# Changing a nanobody against a TetR-type protein

The target, an HTH tetR-type domain-containing protein from the Terrabacteria group: MVRAKITDIERESSAEKVEQILQGAMQEFLAHGFAGTSMDRVAATAGVSKATVYSHFTDKEGLFKALIERLARKKFHSIFGNEPLEGEPSQVLRQVGSKALEQMREDQEHCAFMRVLIGESARFPELAKVCVRAMMKPVFETMSKYLASHPELKIADPEAVARIIVGSLVHFHITQDVLHGKDIISMEGDRILDTMIDLIMKSAR

The starting nanobody, numbered sequentially along its chain: QVQLQESGGGLVQAGGSLRLSCAASGSTVSKHTMTWYRQAPGKQREWVATMFRTGSTYYASSVEGRFTLSRDNAKNTVYLQMNSLKPEDTAVYYCNLFKGVNAYWGQGTQVTVSS

Structure prediction before any mutation:
Amino acid sequence: MVRAKITDIERESSAEKVEQILQGAMQEFLAHGFAGTSMDRVAATAGVSKATVYSHFTDKEGLFKALIERLARKKFHSIFGNEPLEGEPSQVLRQVGSKALEQMREDQEHCAFMRVLIGESARFPELAKVCVRAMMKPVFETMSKYLASHPELKIADPEAVARIIVGSLVHFHITQDVLHGKDIISMEGDRILDTMIDLIMKSAR
Amino acid sequence: QVQLQESGGGLVQAGGSLRLSCAASGSTVSKHTMTWYRQAPGKQREWVATMFRTGSTYYASSVEGRFTLSRDNAKNTVYLQMNSLKPEDTAVYYCNLFKGVNAYWGQGTQVTVSS
């Protein structure tokens, strides 16, 4: 039994090792922040050797860059899928917005990650910039491109409108979920989403 | 649970009119976005019209000017008034209510427009 389990572990793919390390890095980041995380502690939490961690990541900054980029790809796919946005704007915005609100609300790890990242952003501005490049920029570009492809919306500045859409939903999430505001200023996600879409559609008339 | 029941379909000559109804139970139509879709045989379901909770309405270009949405909150019902009907409007018409990521659909009502 011991020999067979060791052999199975040794046959794990490089991709599986990277994922294992990144999961350990996430746990350490949420528990101790960026400053309090070390490569040694990540190795211990991930259940891998220090040599294994260093074989994949040069240093803590590189590890966290990879972690943020992995999280960004997963969240992007969860919201947008693998296909280009197609269809009537009120329906597409409804579907994407509902999925974004669900993913932000249901993902407790995301809430914890956002809380730690924002809180440390002044001390570690380069880490925060990785988040902007990896998580926010692709979302804004995807939304801006979609809005620009629909001239019937009569949007003069698709990039700015994309930021308004994303910003209103993210702020709603921060207020309700990250700052625990649900039972203080209660509002259903459908209400803010539908109202925002209606405002966009009205502006085209 | 949310249940939607469409009615008012039927056979009509080109140029004629029909009024479809979508009665809801288990949810309040004025608190949700209500949408009509249609599906012709062998074709994908296509968007027809949307009414937001504010009462604002939006229509597909193929039906704009001919179709009108309204609602009666006391009856918890949304209506699709279809005027100047064309053979191309022949389809099963479905109403839809979105609640979060979940979509609730009625059974559909058949509209047939003869030339």

The site was mostly helical, spanning target residues S90 to E102 and D190 to K202, with E88 and R205 in loops. The binder's CDR2 faced the second stretch, CDR3 lay mainly along the first, and framework residues Y37 and W47 met target Q91 and E88.

All structures and outcomes here were computed, and none was measured. Each candidate was made from, and compared with, the best design so far, called the incumbent. Changes always refer to binder residues.

## 1. T50S and R53G

This pair of CDR2 changes scored below the incumbent. T50 had hydrogen-bonded to target Q91, and R53 had packed against target R191. Serine lacks threonine's methyl group and glycine has no side chain, so lost packing may have mattered, but the candidate could not be docked reliably.

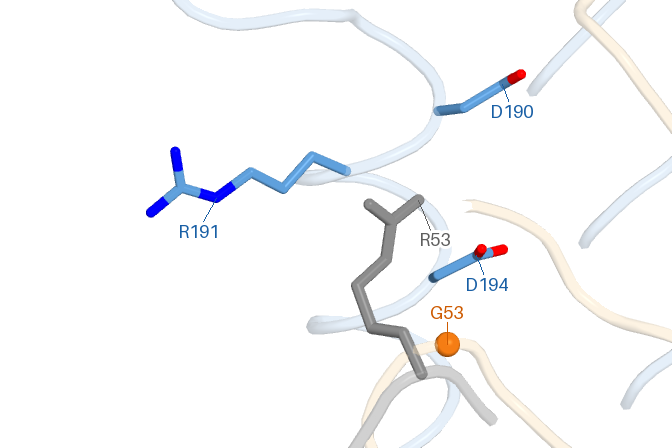
R53G near target D190, R191 and D194, with the old side chain gray, the new residue orange and the target's residues blue. Here and below, any dashes link polar atoms that lie close in one sampled model; some don't hold up in repeat predictions, and the text doesn't count them.

## 2. Y58E and V101S

With Y58E in CDR2 and V101S in CDR3, the score was essentially unchanged. Y58 had hydrogen-bonded to target D198 and lain against M201, K202 and R205, while V101 had covered target S98, K99 and E102. The modelled binder now sat differently: E58 formed a salt bridge with target K17 and contacted V48, S49 and T52. The tie therefore said little about the original site, and the incumbent stayed.

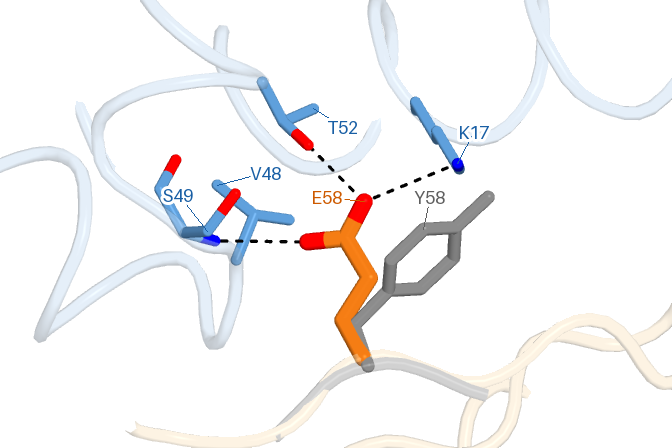
Y58E with target K17, V48, S49 and T52, the old binder laid onto the new pose.

## 3. T57E and Y58K

The predicted effect of these adjacent CDR2 changes was negative. T57's backbone had hydrogen-bonded to target R205, and Y58's ring had packed beside it. No dependable pose emerged. Lysine may suit the positively charged target K202 and R205 poorly, though T57E could also have been responsible.

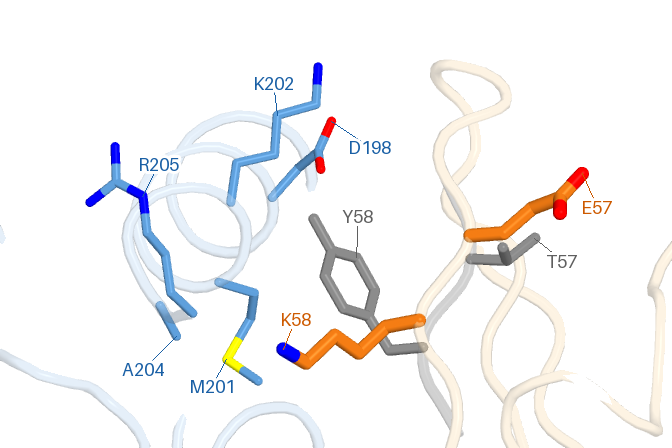
Y58K and T57E near target D198, M201, K202 and R205.

## 4. F52G

Alone, this CDR2 change was predicted to destabilize the complex severely. F52 had rested on target I197, D198 and M201. Glycine left nothing to cover that partly hydrophobic patch, which probably explains why the binder's placement became uncertain.

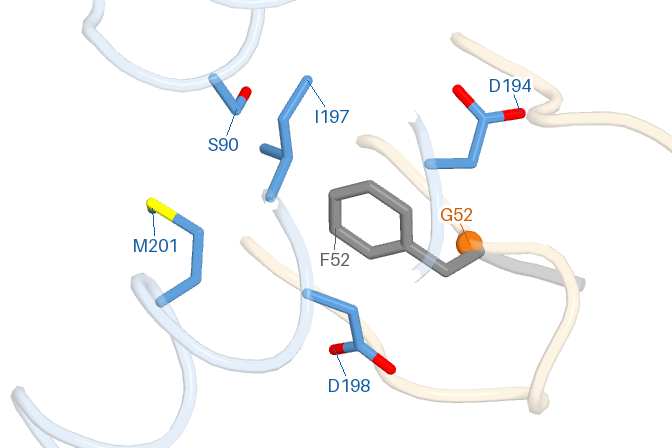
F52G near target I197, D198 and M201, the variant laid onto the earlier design's pose.

## 5. T50Q and F52H

This candidate scored far below the incumbent and had no trustworthy pose. Glutamine lengthened the side chain that had bonded to target Q91, while histidine put a polar ring where phenylalanine had met target I197 and M201. Either could have disturbed the fit.

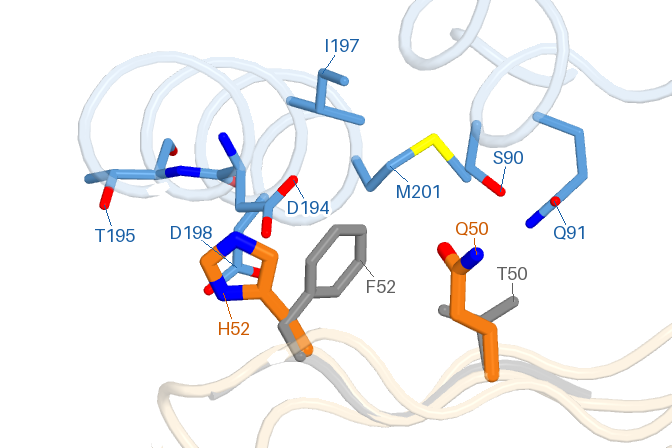
F52H and T50Q near target Q91, I197, D198 and M201, the variant laid onto the earlier design's pose.

## 6. F98Y

This CDR3 change was predicted to strengthen binding, and the candidate became the incumbent. Tyrosine kept phenylalanine's packing against target R94, but backbone hydrogen bonds from binder position 98 to R94 and from binder G100 to target S98 disappeared. A hydroxyl may suit these polar surroundings, although the contacts did not explain the gain.

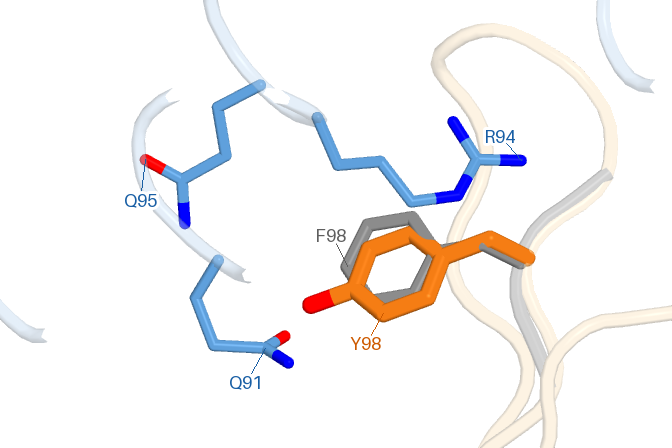
F98Y beside target Q91, R94 and Q95.

## 7. T35W and T57A

Together, T35W in CDR1 and T57A in CDR2 scored far above the incumbent and were carried forward. T35 had only grazed target Q91, whereas W35 packed against S90, Q91 and R94 and hydrogen-bonded to S90. A large indole, with its hydrogen-bond donor, plausibly filled underused space.

Binder T50 and N96 gained hydrogen bonds to target S90 and Q91, respectively. A57 lost the backbone bond to target R205, and binder S56 lost its bond to target D198. The contacts pointed toward tryptophan, but the two changes were not separated here.

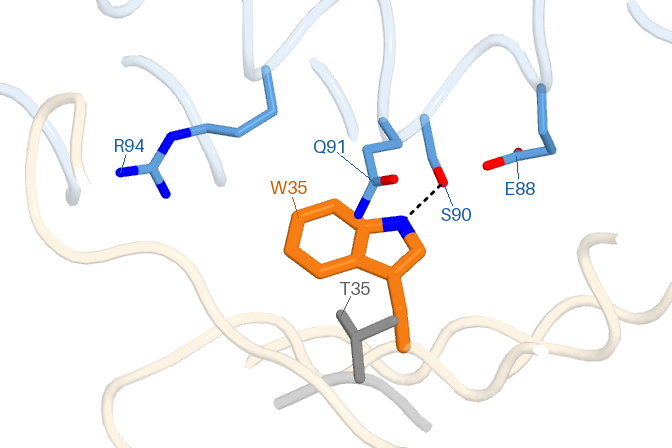
T35W among target E88, S90, Q91 and R94.

## 8. Y58F and G100Y

By the score, this combination was inferior. F58 still packed on target M201, K202 and R205, but no longer hydrogen-bonded to D198 or the K202 backbone. In CDR3, G100's backbone had been bonding to target R94, D190 and, once again, S98; Y100 lost the S98 bond. Both the missing hydroxyl and the added bulk may have cost polar contacts.

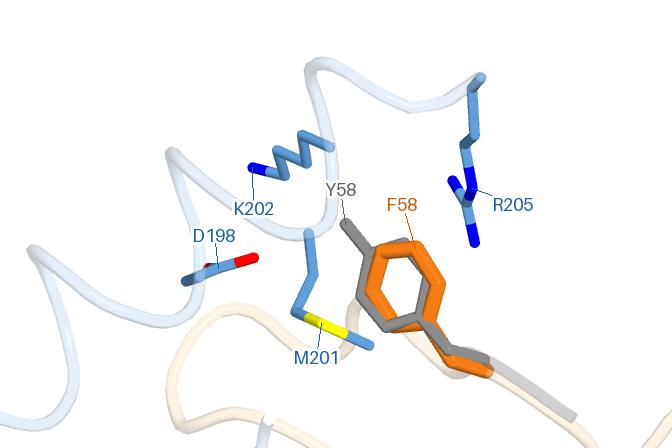
Y58F beside target D198, M201, K202 and R205.

## 9. W35D and K99W

These changes were predicted to weaken binding sharply. D35 made a salt bridge with target R94 but gave up tryptophan's packing and its bond to target S90. Binder position 99, in CDR3, remained marginal with either side chain. The pose shifted and binder F52 left target M201, suggesting that a charge pair was a poor substitute for the ring's broad contact.

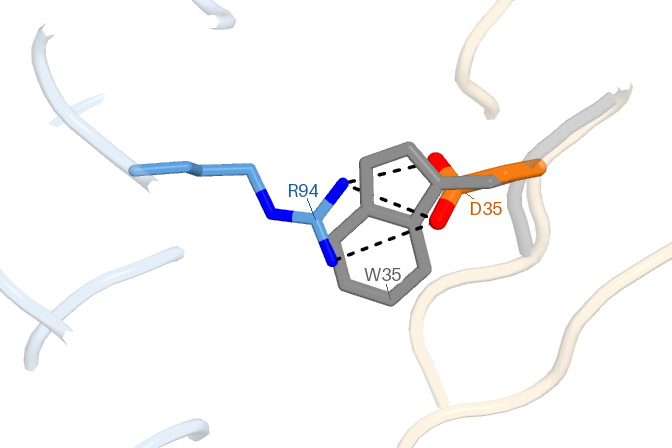
W35D with target R94, the old binder laid onto the new pose.

## 10. A57P

The predicted effect was neutral, so alanine stayed. A57 had made no consistent contact, and P57 only brushed target R205, to which binder Y58 gained a hydrogen bond. This peripheral position apparently tolerated proline's rigidity without profiting from it.

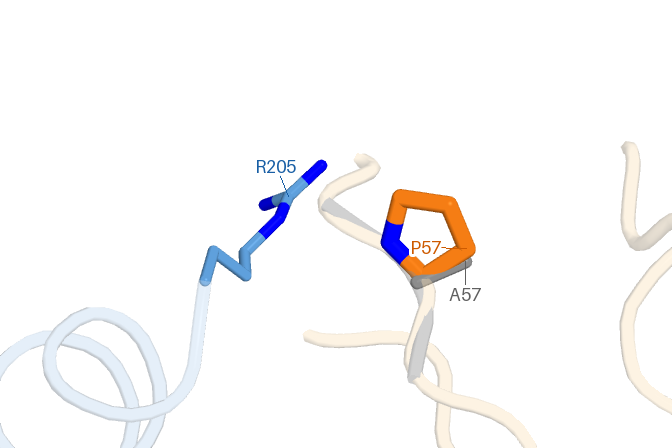
A57P near target R205.

## 11. W35T and Y98M

Restoring threonine alongside Y98M put the score far below the incumbent's. T35 again barely reached target Q91. Y98 had by now been packing on target Q91, R94 and Q95 and hydrogen-bonding to Q95, whereas M98 offered only a backbone bond to R94. Removing both rings probably left too little cover over this helix.

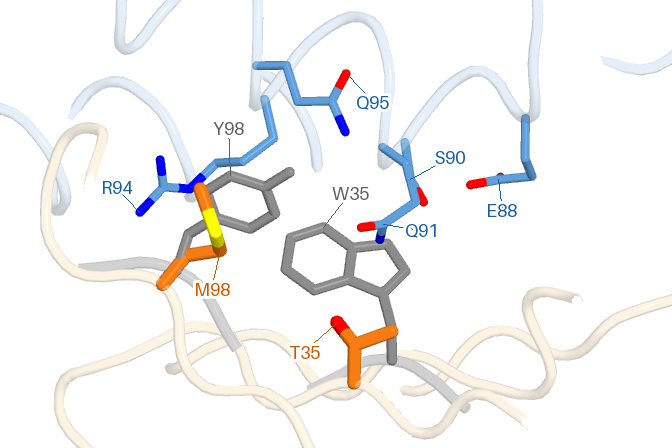
Y98M and W35T near target S90, Q91, R94 and Q95.

## 12. F52Y and V101Q

This candidate was greatly inferior by the score, with no reliable docking. Tyrosine added a hydroxyl near target I197 and M201, and glutamine replaced the compact valine against target S98, K99 and E102. Both made nonpolar side chains larger and more polar, but neither could be blamed alone.

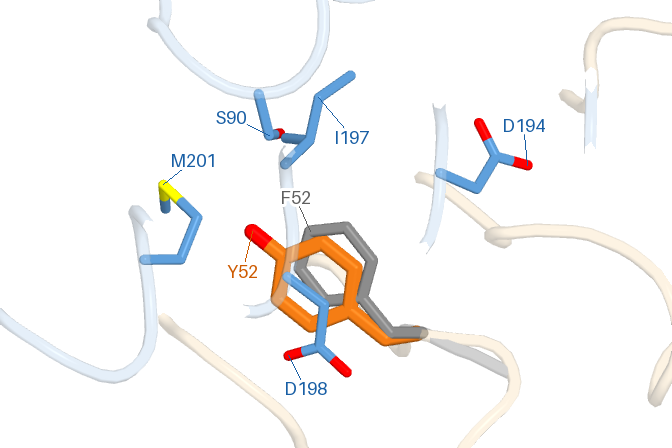
F52Y near target I197, D198 and M201, the variant laid onto the earlier design's pose.

## 13. F52L

Leucine was predicted to destabilize the complex substantially. It kept phenylalanine's contact with target M201 but lost I197 and D198, and binder T33 lost its hydrogen bond to target D194. Hydrophobicity was evidently insufficient: the shorter, branched side chain seemed unable to span the patch.

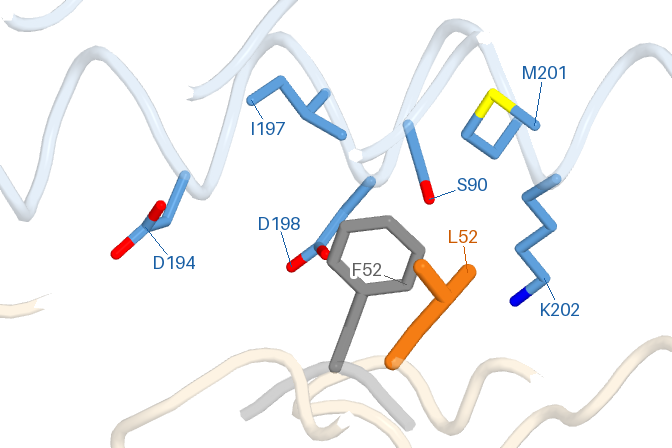
F52L beside target I197, D198 and M201.

## 14. W35L and R53W

The predicted effect was strongly negative. R53 had packed on target R191 despite their like charges; W53 removed that pairing and spread over D190, R191 and D194. L35, however, made no lasting contact, and binder F52 slipped off target M201. Any benefit at position 53 may have been outweighed by the loss of W35.

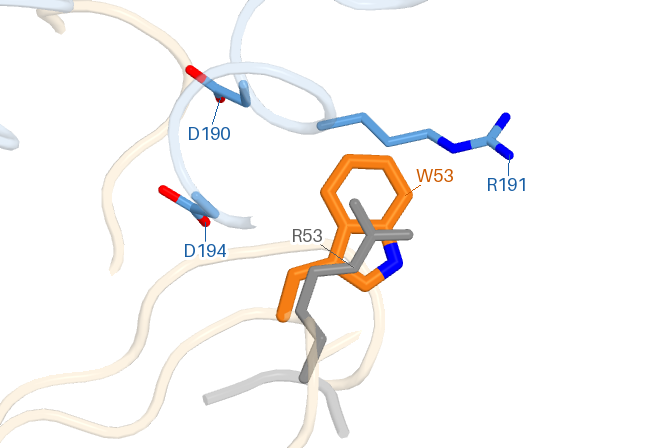
R53W against target D190, R191 and D194.

## 15. F52E and G100Q

The candidate scored well below the incumbent and yielded no convincing pose. Glutamate brought a negative charge toward target D194 and D198, where repulsion would be expected. Glutamine may also have constrained the CDR3 backbone that bonded to target R94, S98 and D190.

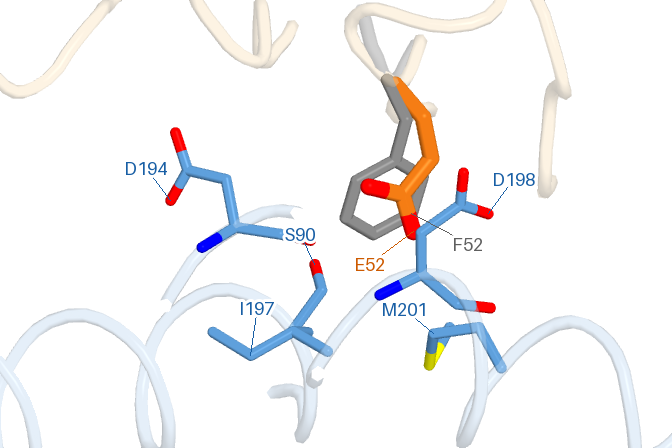
F52E near target D194, I197, D198 and M201, the variant laid onto the earlier design's pose.

## 16. F52M and A103L

This pair was predicted to stabilize the complex and replaced the incumbent. M52 kept contact with target I197 and D198 and exchanged M201 for D194. Binder R53 and T54 gained packing on target D194 and D198, respectively, and binder S56 regained its bond to D198, although binder Y98 lost its bond to target Q95.

Long, flexible methionine may have fitted where branched leucine had not. In CDR3, L103 just reached target Q91, which alanine had not steadily touched. Neither change was tested alone, so the credit was shared.

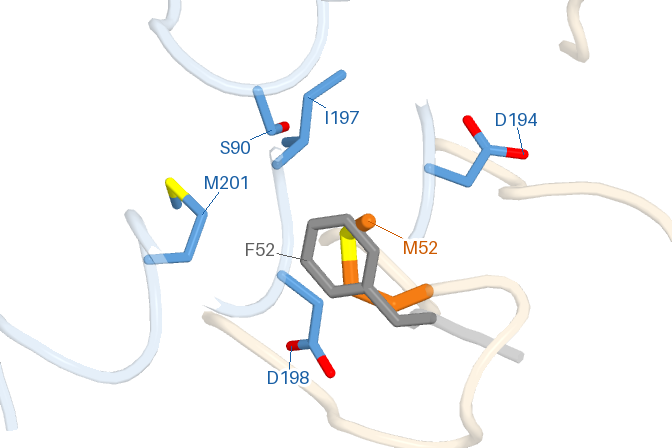
F52M beside target D194, I197, D198 and M201.

## What the target wants

The best design carried T35W, F52M, T57A, F98Y and A103L, and it scored far above the start with a confidently predicted interface.

Its sequence: QVQLQESGGGLVQAGGSLRLSCAASGSTVSKHTMWWYRQAPGKQREWVATMMRTGSAYYASSVEGRFTLSRDNAKNTVYLQMNSLKPEDTAVYYCNLYKGVNLYWGQGTQVTVSS

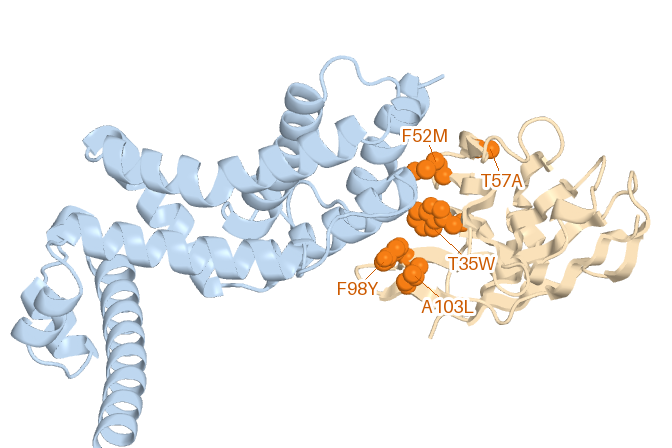
The whole final complex, with the target pale blue, the binder pale orange and side chains that differ from the start as orange spheres.

Over target S90 to Q95, the predictions favor aromatic side chains that also hydrogen-bond: tryptophan at binder position 35 and tyrosine at 98, supported by binder Y37, T50 and N96. Against target I197 and D198, they favor a long nonpolar residue at binder position 52, phenylalanine or, alongside L103, methionine.

They also favor keeping hydrogen-bond donors around target D198, namely binder T54, S56 and Y58, with the last packing over target M201, K202 and R205. Binder G100 and V101 are best left as they are, though they were changed only in pairs. Binder position 57 accepts alanine or proline.

The predictions argue most clearly against glycine or leucine at binder position 52. With less certainty, because other changes came along, they disfavor polar or charged residues there, smaller residues in place of W35, and the loss of Y58's hydroxyl.